The target is a lipoprotein YgdI/YgdR-like SH3-like domain-containing protein, or one domain of it: MNKWAVVISAVGLAFAVSGCSSDYVMATKDGRMILTDGKPEVDDDTGLVSYRDPQGNEQQINRDQVSQIIER

The starting binder is a nanobody: QVQLQESGGGLVQAGGSLRLSCAAAGRTSSIYTMGWFRQAPGKEREFVGTMLWSLGETYYADSVKGRFIISRDNAKNTVYLQMNSLKPEDTAVYYCAAQLGDGYSYSDEVYWGQGTQVTVSS

Co-folded model of the target and the binder:
């Protein structure tokens, strides 16, 4: 939704800022590829993986549904 | 709706190569990824590799990285899996999967092919 943030991040300045934040791809066992903003966090005690979607929303997924986490 | 048809499976000696194909038909303009999963007897289905369709970026499971290569033919809406240096542990049913959507939502729909058997003899 926020096209203003996308416009700002399109400048070379976003390169320096994006260099501090890695993007990841999570492959789920049911066939979805989920892009994340930043590294997903696995909580061994709860069995949940927490991540931020590219729109900035915090999300969780059951660790059992994640086949692999891959750095972009 | 997307329909997927796999082909190219078979029996091959260890160290050999096979090329799998997966052709997509239907509402293909919404495809976000096309890729491959596999399921060996008695094991859970596991990720093999995928392509982000619009950009052509590819991602692979660690177990196949450097041996398997995903490519595509845009004109035919077809993704390929070139499997090189095959090992007996690569024996599995290989499934093509197409993800529709934008990769931001957990609710993206996924369509599966029926699978094609790959058997690697030692």
């Amino acid at each position: 939704m926020n096209k203003w943030a996308v416009v700002i991040s399109a400048v070379g300045l976003a390169f320096a800022v994006s260099g501090c934040s890695s993007d990841y791809v999570m492959a789920t066992k049911d066939g979805r590829m989920i892009l994340t903003d930043g590294k997903p966090e696995v909580d061994d005690d709860t069995g949940l993986v927490s991540y931020r979607d590219p729109q900035g929303n915090e999300q969780q997924i059951n660790r059992d549904q994640v086949s692999q986490i891959i750095e972009r | 709706q997307v329909q997927l048809q796999e082909s190219g499976g078979g029996l091959v000696q260890a160290g050999g190569s096979l090329r799998l194909s997966c052709a997509a038909a239907g509402r293909t303009s919404s495809i976000y990824t096309m890729g491959w999963f596999r399921q060996a007897p008695g094991k859970e289905r596991e990720f093999v590799g995928t392509m982000l369709w619009s950009l052509g970026e590819t991602y692979y499971a660690d177990s196949v990285k450097g041996r398997f290569i995903i490519s595509r033919d845009n004109a035919k809406n077809t993704v390929y899996l070139q499997m090189n240096s095959l090992k007996p542990e690569d024996t599995a049913v290989y499934y093509c999967a197409a993800q529709l959507g934008d990769g931001y939502s957990y609710s993206d729909e996924v369509y599966w092919g029926q699978g094609t058997q790959v058997t690697v003899s030692s």

The site lies mainly on the target's strands, including Val25, Arg32, Met33, Leu35 and Ile70, with loop residues such as Lys29 and Arg72. The nanobody meets it with its three CDR loops and part of its framework. Numbering is sequential along each chain and follows no antibody scheme.

All structures and binding effects here are model predictions, not experimental findings. Each variant edits the nanobody and is compared with the parent sequence, the best design up to that point.

## Positions 32 and 59

What happens when Tyr32 goes to Glu and Tyr59 to Asn?

The variant is a far poorer predicted binder. In the parent sequence, Tyr32 in CDR1 rests on the target's Leu35, while Tyr59 in CDR2 lies against the target's Val25, Ile70 and Arg72 and hydrogen-bonds to that arginine. The variant cannot be placed reliably. Smaller polar groups probably suit these largely nonpolar surfaces badly, though either edit could be responsible.

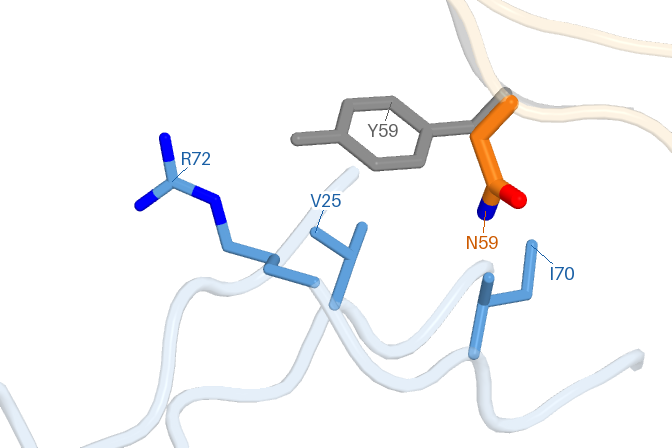
Tyr59 to Asn, laid onto the earlier pose near target Val25, Ile70 and Arg72, with the old side chain gray, the new one orange and target residues blue. Only one of the repeated predictions is pictured each time, with dashes for its possible hydrogen bonds; the text counts only contacts that most of the models share.

## Positions 50 and 59

How do Thr50 to Tyr and Tyr59 to Val fare together?

This pair is predicted to bind more weakly. Tyr50 in CDR2 touches the target's Met33, as threonine does. Val59 keeps the target's Ile70 but loses Val25 and Arg72. Valine may be too short, or tyrosine too bulky.

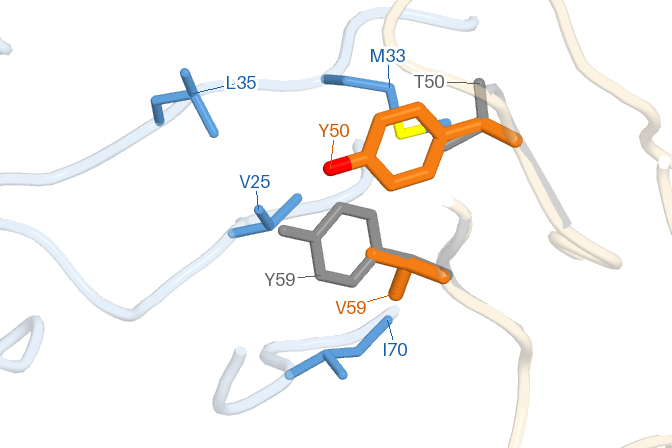
Thr50 to Tyr and Tyr59 to Val, with target Val25, Met33, Leu35 and Ile70.

## Positions 32 and 104

What comes of changing Tyr32 to Phe and Tyr104 to Asp?

The result is a better predicted binder and becomes the parent sequence. Phe32 keeps a ring against the target's Leu35, a contact that needs no hydroxyl. Tyr104 in CDR3 leans on the target's Pro54 and Gln55, whereas Asp104 has no lasting partner. The contacts do not explain the gain, and neither edit can be credited alone.

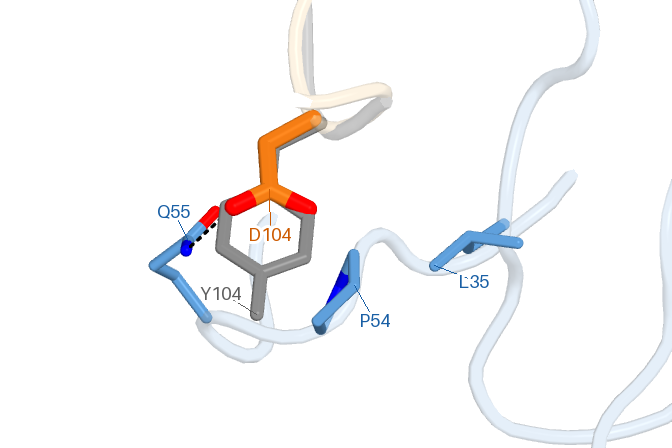
Tyr104 to Asp, with target Leu35, Pro54 and Gln55.

## Position 99

What does Gln99 to Val do?

It gives a poorer predicted binder. Gln99 in CDR3 lies along the target's Arg32 and Met33 and hydrogen-bonds to the Met33 backbone. Valine only grazes those residues and Gly31, and its side chain cannot form that bond, a likely cause of the decline. The binder's Asp62 also loses a hydrogen bond to the target's Gln68.

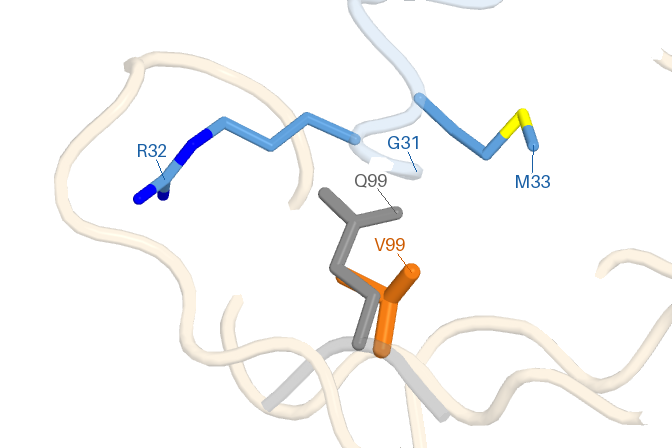
Gln99 to Val, with target Gly31, Arg32 and Met33.

## Positions 57 and 106

What if Glu57 goes to Leu and Tyr106 to Glu?

The variant is predicted to bind much more weakly. Glu57 in CDR2 forms a salt bridge with the target's Arg72, which uncharged leucine merely brushes. Tyr106 in CDR3 lightly touches the target's Arg32, Tyr51 and Gln59, and glutamate keeps only a faint contact with Arg32. Hydrogen bonds from the binder's Tyr59 and Asp62 vanish too. The lost salt bridge is a plausible cause, but it is not tested alone.

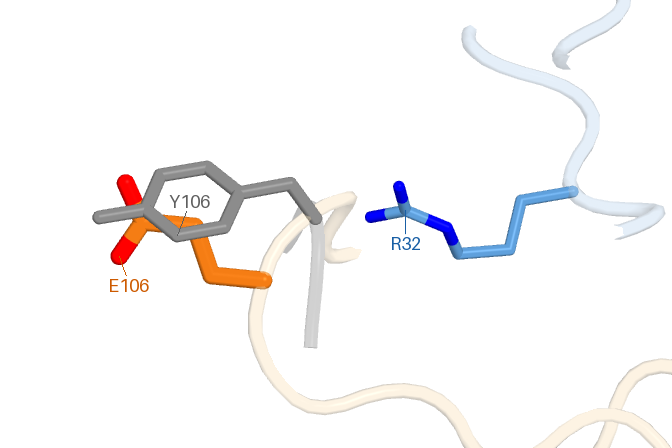
Tyr106 to Glu, with target Arg32.

## Positions 33 and 59

Where do Thr33 to Val and Tyr59 to Gln lead?

They lead to a far poorer predicted binder. Thr33 in CDR1 sits against the target's Met33 in the parent sequence, but the variant has no dependable binding position. Valine keeps threonine's shape without its hydroxyl, while glutamine brings a polar amide to the target's Val25 and Ile70. The latter mismatch may matter, though the effects cannot be separated.

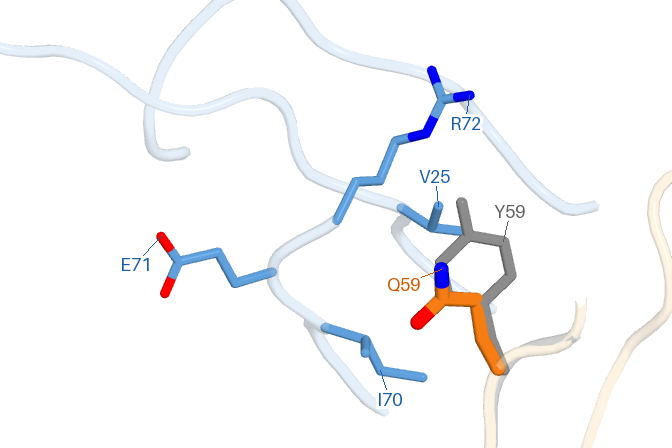
Tyr59 to Gln, laid onto the earlier pose, with target Val25, Ile70, Glu71 and Arg72.

## Position 99

How does Gln99 to Leu turn out?

It is predicted to bind far more weakly, and its placement on the target is uncertain. Leucine is close to glutamine in size but, like valine, offers no side-chain hydrogen bond to the target's Met33 backbone. This suggests that filling the space is not enough and that the amide matters.

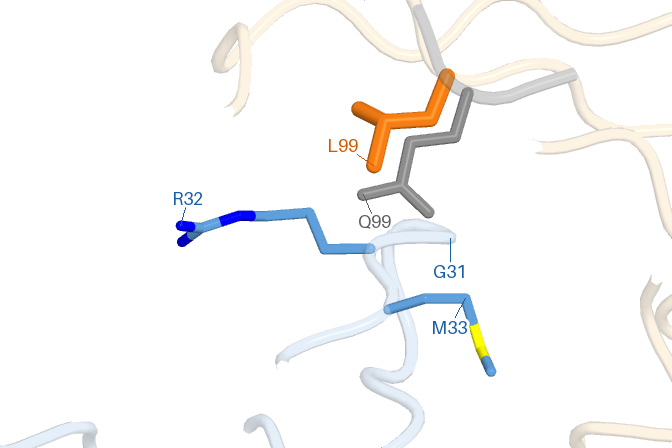
Gln99 to Leu, with target Gly31, Arg32 and Met33.

## Positions 99 and 107

What is the effect of Gln99 to Tyr with Ser107 to Ile?

A much poorer predicted binder results, with no trustworthy arrangement on the target. Ser107 in CDR3 has no regular target contact to lose, whereas tyrosine replaces the amide that bonds to the target's Met33. The earlier edits at 99 point to that position, though Ile107 may contribute.

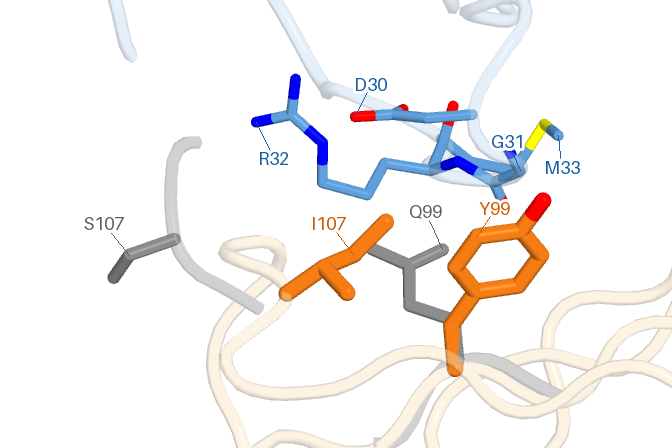
Gln99 to Tyr and Ser107 to Ile, laid onto the earlier pose, with target Asp30, Gly31, Arg32 and Met33.

## Position 59

What happens with Tyr59 to Leu?

This variant is predicted to bind more tightly and becomes the parent sequence. Leucine gives up the contact and hydrogen bond with the target's Arg72 but stays against Val25 and Ile70. Covering that nonpolar patch seems to matter more than the bond, and leucine spans it where the shorter valine reaches only Ile70.

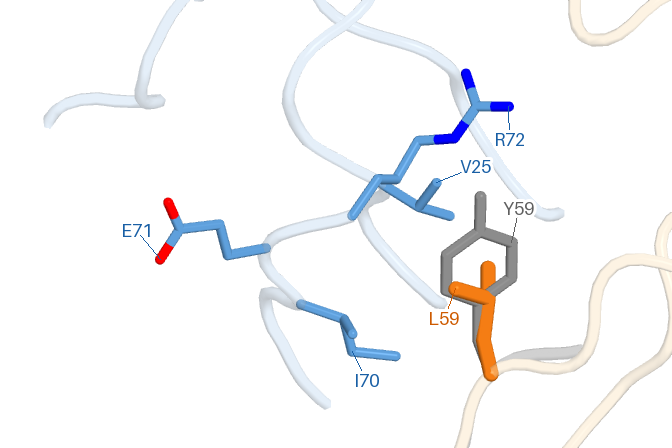
Tyr59 to Leu, with target Val25, Ile70, Glu71 and Arg72.

## Position 50

How does Thr50 to Ile compare?

It is a poorer predicted binder. Isoleucine meets the target's Met33 just as threonine does, and the binder's Leu59 even gains contact with the target's Arg72. These contacts leave the decline unexplained, although room beside Met33 may be limited.

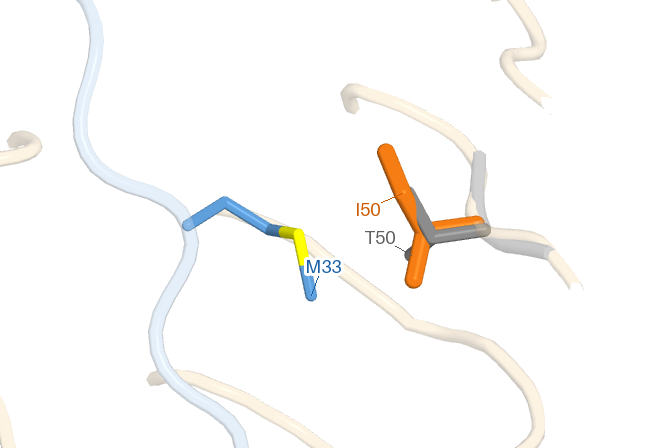
Thr50 to Ile, with target Met33.

## Position 108

What does Asp108 to Glu bring?

Predicted binding is about the same, so the parent sequence stays. Either acid at this CDR3 position only skims the target's Arg32. The binder's Tyr106 gains a backbone hydrogen bond to that arginine, with no evident benefit.

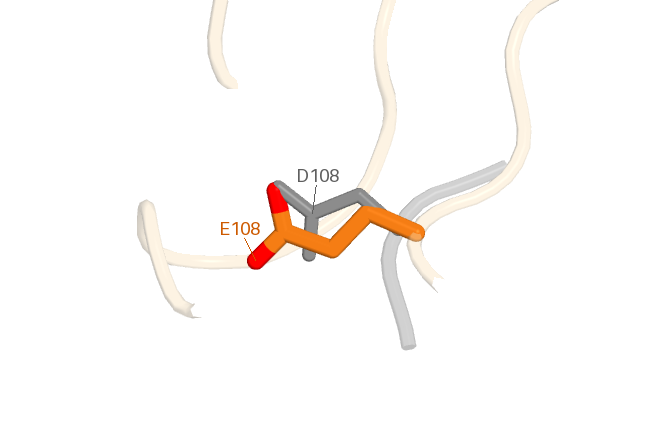
Asp108 to Glu, with no target residue close enough to be drawn.

## Position 50

What follows from Thr50 to Lys?

The variant is predicted to bind much more weakly. Lysine still touches the target's Met33 and adds a hydrogen bond to the Gly31 backbone. However, the framework's Phe37 loses its contact with Met33, while the binder's Leu59 gains one. A long, charged side chain probably disturbs the nonpolar cluster around this methionine by more than the new bond repays.

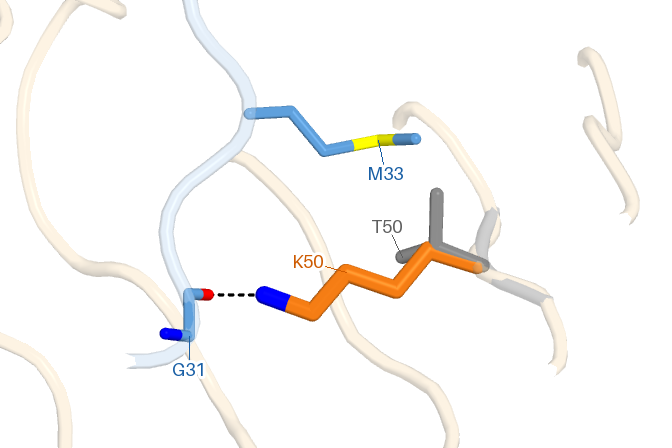
Thr50 to Lys, with target Gly31 and Met33.

## Position 52

How does Leu52 to Glu fare?

The edit makes a poorer predicted binder. Leu52 in CDR2 just brushes the target's Arg72, and glutamate, despite its opposite charge, settles on no target residue. So little contact is lost that the cause is unclear, but a charge may be unwelcome near the target's nonpolar strand surface.

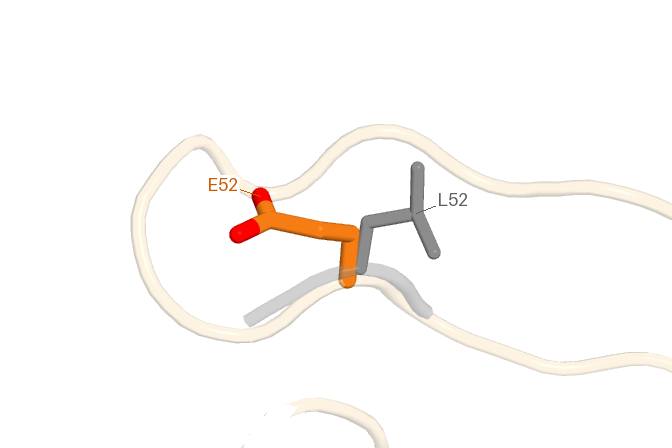
Leu52 to Glu, with no target residue close enough to be drawn.

## Position 52

What about Leu52 to Phe?

This is a better predicted binder, and it becomes the parent sequence. Where leucine only grazes the target's Arg72, the ring lies against Val25, Met33 and Leu35, probably covering nonpolar surface that leucine leaves open. CDR3 contacts shift as well. The binder's Tyr106 gains the target's Ile34 and Leu35, and Asp108 forms a salt bridge with Arg32, while Ser105 lets go of Arg32 and Ile34.

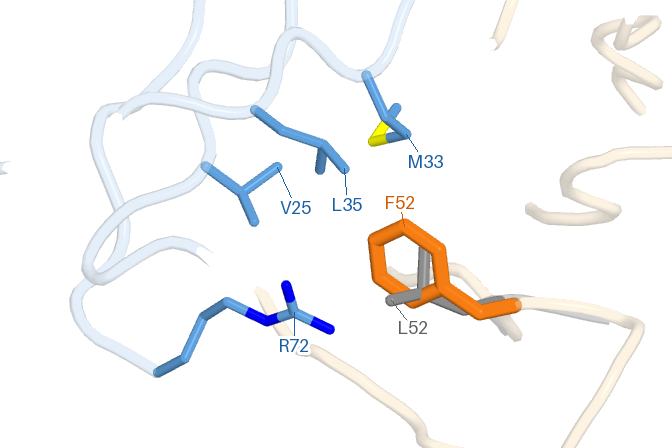
Leu52 to Phe, with target Val25, Met33, Leu35 and Arg72.

## Positions 50 and 59

What do Thr50 to Ser and Leu59 to Arg do together?

The pair is predicted to bind far more weakly. Ser50 still touches the target's Met33, but the binder's Phe37 no longer does. Arg59 keeps the target's Ile70, loses Val25 and puts a positive charge against Arg72. The binder's Ser105 and Asp108 gain backbone hydrogen bonds to the target's Arg32, while Asp62 loses one to Gln68 and Tyr106 leaves Ile34. Repulsion and looser packing may both contribute.

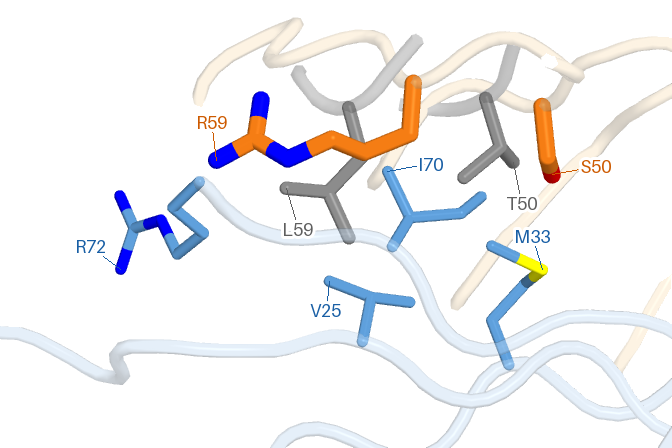
Thr50 to Ser and Leu59 to Arg, with target Val25, Met33, Ile70 and Arg72.

## Position 59

What comes of Leu59 to His?

Histidine gives a poorer predicted binder. It touches the target's Ile70 and Arg72 but misses Val25, so the polar ring appears to cover the patch less well than leucine. The binder's Ser105 regains the target's Arg32 and Ile34, while Tyr106 leaves Ile34 and Leu35 and Asp62 loses its backbone bond to Gln68.

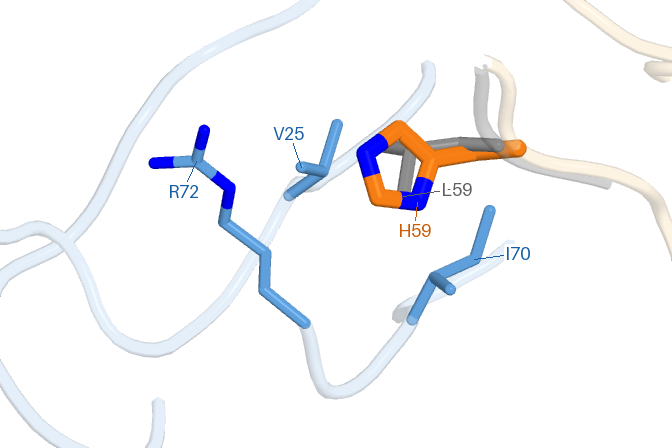
Leu59 to His, with target Val25, Ile70 and Arg72.

## What this target wants

The best design carries Tyr32 to Phe, Leu52 to Phe, Tyr59 to Leu and Tyr104 to Asp. It is a far better predicted binder than the starting nanobody, and its interface is modelled with confidence.

Its sequence is: QVQLQESGGGLVQAGGSLRLSCAAAGRTSSIFTMGWFRQAPGKEREFVGTMFWSLGETLYADSVKGRFIISRDNAKNTVYLQMNSLKPEDTAVYYCAAQLGDGDSYSDEVYWGQGTQVTVSS

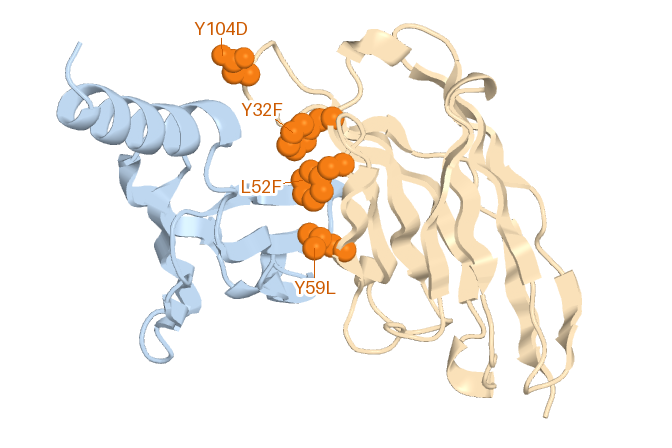
The whole final complex, with the target pale blue, the binder pale orange and side chains that differ from the start as orange spheres.

The predictions favor nonpolar cover for the target's Val25, Met33, Leu35 and Ile70. On the binder, that means phenylalanine at 52, leucine at 59 and a ring at 32, supported by Tyr106 and the unedited framework residues Phe37 and Phe47. Beside the target's Met33, they favor a small threonine at 50 and glutamine at 99, whose amide bonds to the backbone.

Around this core, the binder's Glu44, Glu57 and Asp108 pair with the target's Lys29, Arg72 and Arg32 respectively, though no variant isolates the value of these salt bridges. The predictions argue against nonpolar replacements for Gln99, larger or charged residues at 50, an acid at 52, and side chains at 59 that miss the target's Val25 or bring positive charge to its Arg72.